# A minibinder for a clostridial sigma-70 family factor

The chemical problem at this site was a largely helical surface on which oily side chains lay among acidic and basic ones. Any partner covering such a surface must fit the nonpolar groups while compensating for the water it strips from the charged ones. The target was a sigma-70 family RNA polymerase sigma factor from Clostridia, possibly just one domain of it.

Target sequence: MDRLQDEQLVELCLQGKREAFEVLVKRYERQIFSLAYRLTNNYDDAVDLAQEVFLHLFRVLDKFDGDRKFFPWMYRIATNVCYNALKKRPKEFLPLDNVIEFTSLTSDQPEACFESKEIQETVHKAIAELPENFRVPMVLKYLEDMSYQQISEVMNLPVSTIETRLYRGRILLQKRLSNLVERGAKSGLSRG

The starting binder, of 63 residues: PPRSPDEPPSEEERAELRRRLDELIEEHGGDVFAALRALIEEALDELQDEWRRRWRARRRREQ

Every structure and every effect on binding described here was computed, not measured. Each variant was made from the incumbent, the best design up to that point, and compared with it. Changes always refer to binder residues.

## The N-terminal loop and the outer helices

The starting design had no reliable placement on the target, so its residues had no assignable contacts. The first change was Pro9→Met, in the loop before helix 1. It left the binder an equally good one, as far as the prediction could tell. The placement remained uncertain despite the longer, flexible side chain, and the change was not kept.

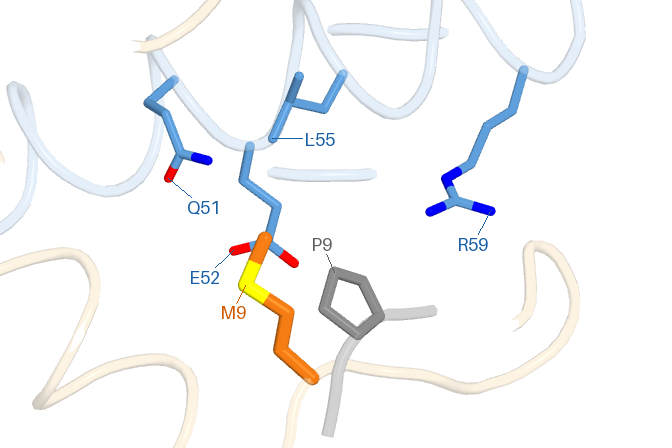
Pro9→Met near target Leu55 and Arg59, with the old side chain gray, the new one orange and target residues blue, as in all the close-ups. Only one of the repeated predictions is pictured each time, with dashes for its possible hydrogen bonds; only those that persist from model to model count as bonds in the text.

Glu50→Trp replaced an acid in helix 3 with a large aromatic ring. What it did, basically, was leave predicted binding as it was. The binder still found no settled position, and the starting design stayed the incumbent.

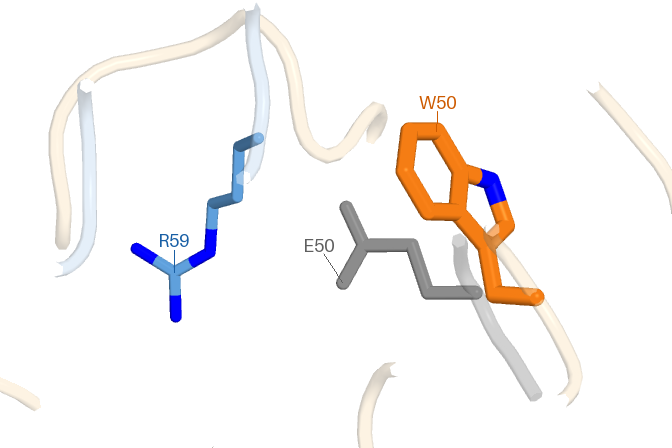
Glu50→Trp, shown with target Arg59.

Arg14→Tyr removed a positive charge from helix 1. Once it was in the sequence, predicted affinity was lower, and the variant was dropped. The charge may have mattered, but without a dependable pose there were no contacts to explain the loss.

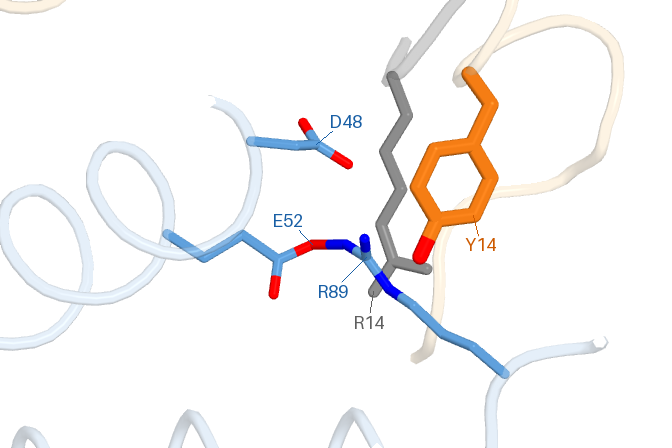
Arg14→Tyr with target Asp48, Glu52 and Arg89, the old binder laid onto the new pose.

Pro9→Ile put a branched hydrocarbon side chain in the loop. Of the two, the incumbent and this variant, neither was predicted to be the better binder. Like methionine, isoleucine left the placement unresolved and was not kept.

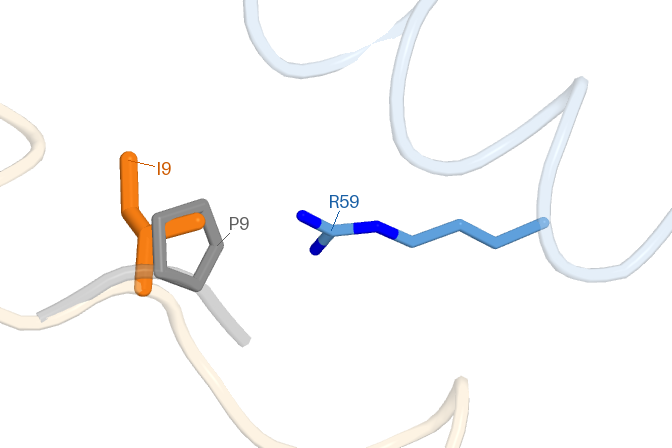
Pro9→Ile, shown with target Arg59.

Pro9→Tyr, Arg14→Lys and Arg54→Lys came together, altering the loop, helix 1 and helix 3 of the still unplaced binder. The computed effect on binding was an increase, and this variant became the incumbent.

There was now a credible pose. Tyr9 packed against target Leu55 and Arg59. Lys14 formed a salt bridge with target Glu52, though it also lay near the like charge of target Lys88. Lys54 rested on target Asp62, paired with its charge and hydrogen-bonded to the backbone of target Arg59. A ring on a nonpolar patch and two lysines beside acids all made chemical sense, but no single change could be credited.

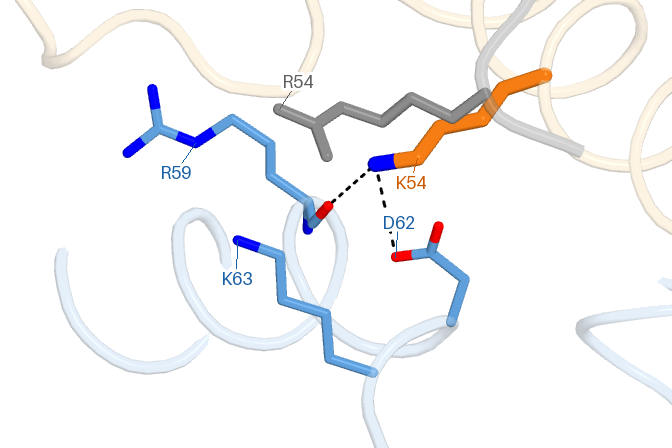
Arg54→Lys, shown with target Arg59, Asp62 and Lys63.

Trp55→Ala cut back a helix 3 side chain that only grazed target Leu14. One would have expected this variant, from the modelling, to bind about as tightly as the incumbent. Ala55 made no lasting contact, while binder Leu21 came to rest on target Gln51. The indole apparently contributed little in this pose, but the incumbent was retained, and Trp55 with it.

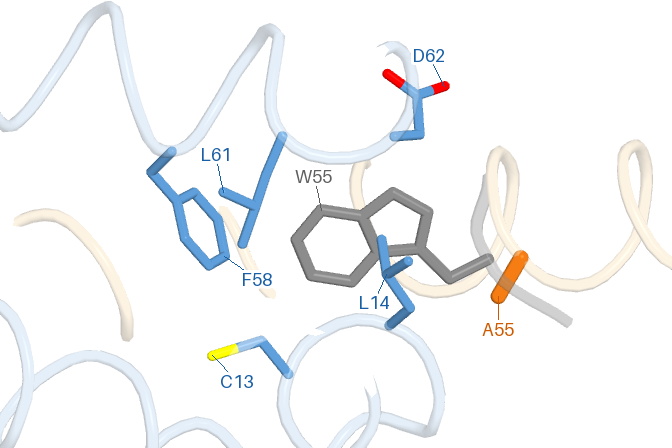
Trp55→Ala, shown with target Leu14, Phe58, Leu61 and Asp62.

## The central helix and its neighbours

Ile40→Tyr and Glu41→Lys were made together in helix 2. Ile40 had packed against target Phe21, Val25, Phe54 and Leu55, and Glu41 had leaned on target Glu22 despite their like charges. The pair left the binder a weaker one in the prediction and was discarded.

The binder no longer had a reliable placement. Lysine should have suited a neighbouring acid, so the likelier culprit was tyrosine, whose bulk and hydroxyl may not have fitted the isoleucine's oily niche. The two changes were not tested apart.

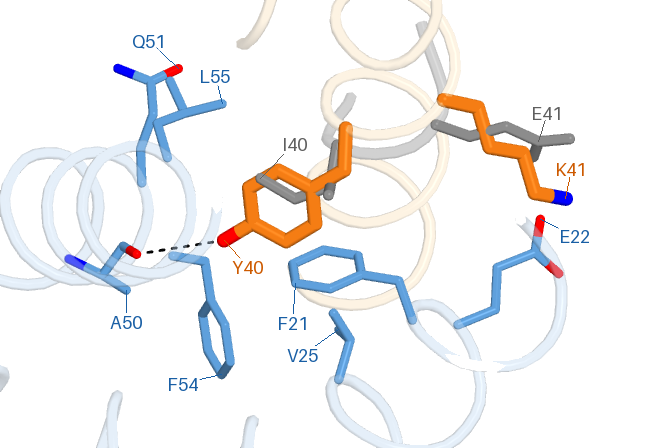
Ile40→Tyr and Glu41→Lys, shown with target Phe21, Glu22, Val25, Phe54 and Leu55.

Leu39→Gly removed a helix 2 side chain that had packed on target Gln51. What this did, basically, was boost predicted binding, and Gly39 was carried forward.

The glycine scarcely reached Gln51. Binder Leu21 packed there instead, and Ile40 lost its contact with target Phe21. Glycine usually costs helix stability, so the gain may have reflected relief of crowding. The new Leu21 contact was an insufficient explanation, since it had also appeared with Trp55→Ala to no benefit.

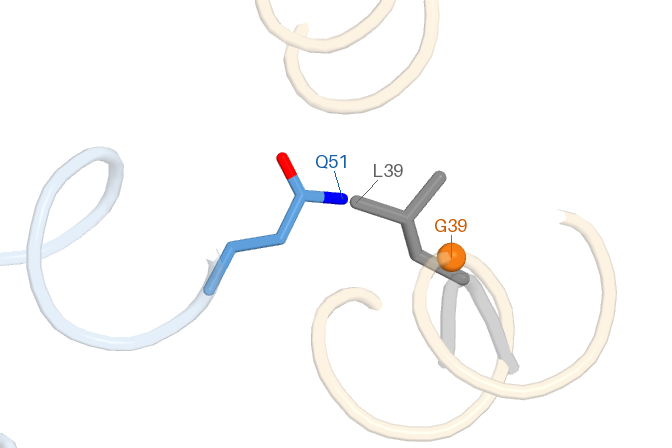
Leu39→Gly, shown with target Gln51.

Phe33→Leu, Asp45→Glu and Arg53→Ala were then combined. In helix 2, binder Phe33 had packed on target Glu29, Arg30 and Phe33, and Asp45 had formed a salt bridge with target Arg18. Arg53, in helix 3, had no steady partner. Once these changes were in the sequence, predicted affinity was far lower, and all were dropped.

Leu33 kept the contacts with Glu29 and Arg30 but lost the target's aromatic ring. Glu45 only brushed Arg18, despite having the same charge as aspartate. Ala53 made no stable contact, and binder Lys54 gained packing on target Asp62. The lost ring contact and the lost salt bridge were both plausible causes, though their shares could not be separated.

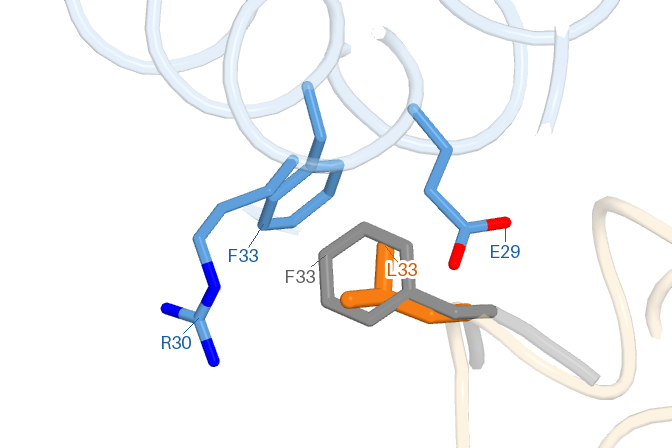
Phe33→Leu, shown with target Glu29, Arg30 and Phe33.

Glu50→Pro changed a helix 3 residue that had no steady contact with the target. Of the two, the incumbent and the proline variant, the better predicted binder was the variant, which took over.

Pro50 had no steady contact either, and binder Leu44 stopped packing on target Arg18, so the contacts did not explain the gain. Proline restricts the backbone and can be tolerated near the start of a helix, and it may have helped to position helix 3. Tryptophan had made no difference here, although that was before the binder had a defined pose.

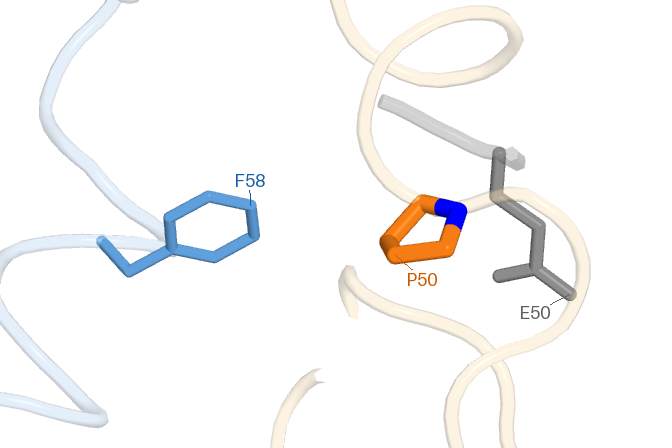
Glu50→Pro, shown with target Phe58.

Glu42→Gln neutralized a helix 2 acid that also lacked a regular target partner. The computed change in binding was essentially none, and Glu42 stayed. Gln42 likewise remained unengaged. Elsewhere, the backbone of binder Leu44 gained a hydrogen bond to target Arg18, and Lys54 gained a salt bridge with target Asp62, while Glu41 lost its bridge to Arg18. These exchanges may have cancelled out, or simply been minor.

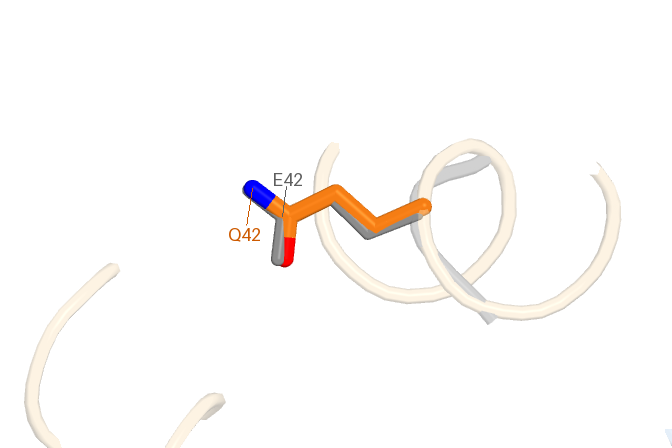
Glu42→Gln, with no target residue close enough to be drawn.

## The surface around target Leu55 and Phe58

Glu41→Gln and Lys54→Leu each removed a charge. Glu41 had packed on target Arg18 and Glu22, forming a salt bridge with the first while facing the like charge of the second. Lys54 had hydrogen-bonded to the backbone of target Arg59. One would have expected this variant, on the computed evidence, to bind more tightly than the incumbent, and both changes were kept.

Gln41 made only glancing contact with Arg18 and Glu22, giving up attraction and repulsion alike. Leu54 settled against target Leu14, Phe58 and Leu61. Binder Arg53 took over the hydrogen bond to the Arg59 backbone and formed a salt bridge with target Asp62, on which Ala57 now packed. Helix 3 had thus gained hydrophobic packing while a neighbour supplied the polar contacts. That was a plausible source of the gain, though Gln41 may have contributed.

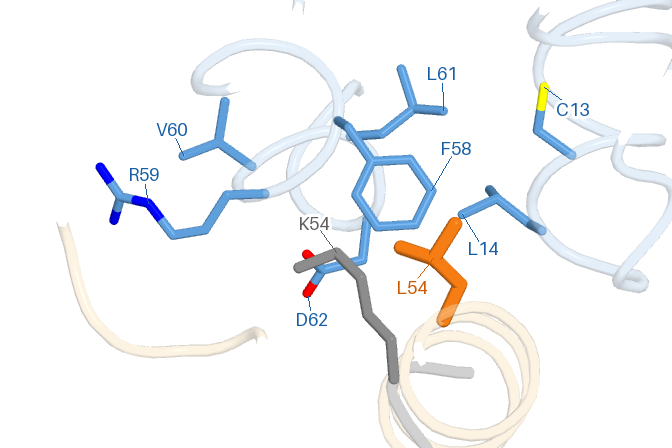
Lys54→Leu, shown with target Leu14, Phe58, Arg59, Leu61 and Asp62.

Tyr9→Leu, Arg53→Ala and Leu54→Arg came as a set. Tyr9 had packed on target Leu55, Arg53 had held target Arg59 and Asp62, and Leu54 had covered target Leu14, Phe58 and Leu61. The set left the binder a far weaker one in the prediction, and it was rejected.

The pose shifted. Leu9 only grazed target Leu55 and Arg59, Ala53 had no steady partner, and Arg54 just reached Arg59. Binder Leu17 lost target Leu55, and Pro50 lost the packing it had acquired on target Phe58. New contacts, including a salt bridge from binder Arg18 to target Asp48, did not compensate. Removing both the polar and the hydrophobic anchor of helix 3 was probably costly, but the loop change could have shared the blame.

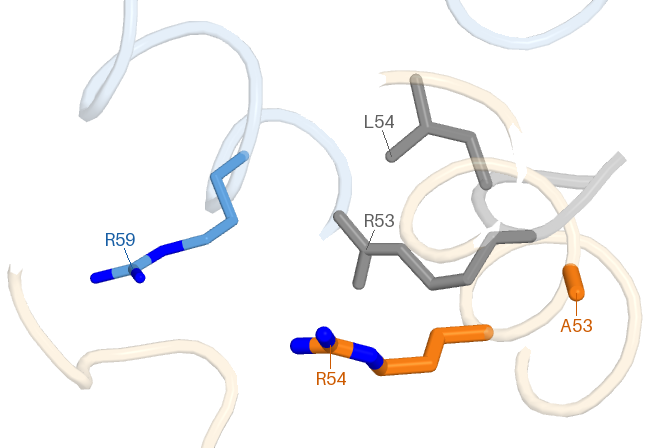
Leu54→Arg and Arg53→Ala with target Arg59, the old binder laid onto the new pose.

Leu44→Val shortened a helix 2 side chain that had packed on target Phe21, Leu55 and Phe58. What it did, basically, was reduce predicted binding sharply, so Leu44 stayed.

Val44 still touched both phenylalanines but no longer reached Leu55, and the pose moved. Binder Lys14 lost its packing on target Glu52, and Pro50 came off target Phe58, although Arg37 gained packing on target Glu29. Hydrophobicity alone appeared insufficient here. Leucine's reach probably mattered, and valine's branching next to the backbone also suits a helix less well.

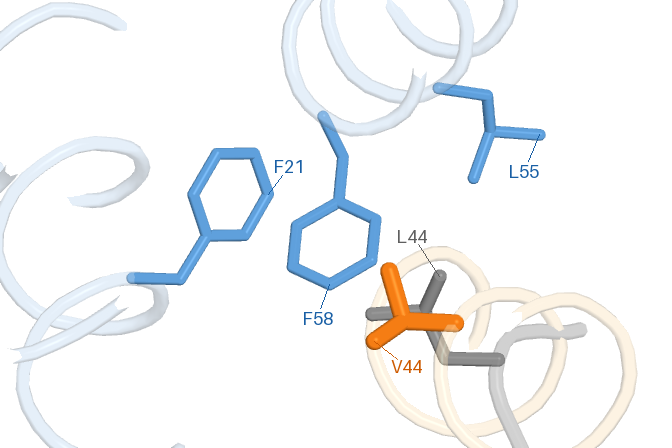
Leu44→Val, shown with target Phe21, Leu55 and Phe58.

Leu17→Tyr enlarged a helix 1 residue that had packed on target Leu55. Once it was in the sequence, predicted affinity was much lower, and the incumbent stood.

Tyr17 still packed on Leu55 and added a hydrogen bond from its backbone to target Gln51. Binder Tyr9 and Leu47 also gained packing, on target Arg59 and Phe58 respectively. However, Arg53 lost both its hydrogen bond to Arg59 and its salt bridge with target Asp62, and Trp55 came off target Gln15. The larger ring may have won local contacts at the expense of the fit along helix 3.

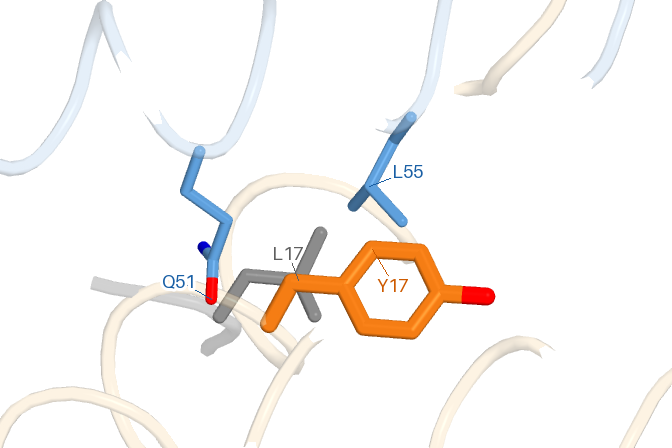
Leu17→Tyr, shown with target Gln51 and Leu55.

## The whole interface

The best design overall carried Pro9→Tyr, Arg14→Lys, Leu39→Gly, Glu41→Gln, Glu50→Pro and Arg54→Leu, the last by way of lysine. It was predicted to bind far better than the starting design, with a confidently modelled interface.

Its sequence: PPRSPDEPYSEEEKAELRRRLDELIEEHGGDVFAALRAGIQEALDELQDPWRRLWRARRRREQ

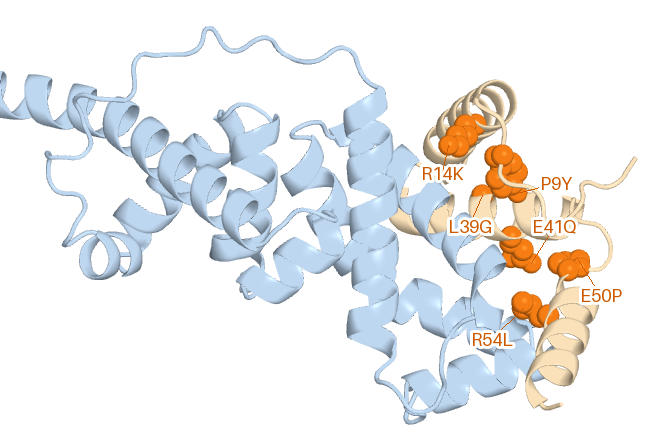
The whole final complex, with the target pale blue, the binder pale orange and side chains that differ from the start as orange spheres.

The predictions favored closely fitted aliphatic side chains over the target's hydrophobic centre: binder Leu44 across Phe21, Leu55 and Phe58, Leu17 on Leu55, Ile40 on Val25 and Phe54, and Leu54 on Leu14, Phe58 and Leu61. Aromatic rings at binder positions 9, 33 and 51 extended this packing, although Trp51 was never varied. Around it, the favored design paired binder Lys14 with target Glu52, Asp45 with target Arg18, and Arg53 with target Asp62 and the Arg59 backbone. The evidence was firmest for the leucines at 17 and 44, which were changed singly.

Away from the main packing, the predictions favored glycine at binder position 39 and proline at 50, and were indifferent to the changes tried at 42 and 55. They argued against shortening Leu44 or enlarging Leu17. Less certainly, since these changes came in combinations, they argued against tyrosine at 40, losing the ring at 33, lengthening Asp45, or stripping helix 3 of Arg53 and Leu54.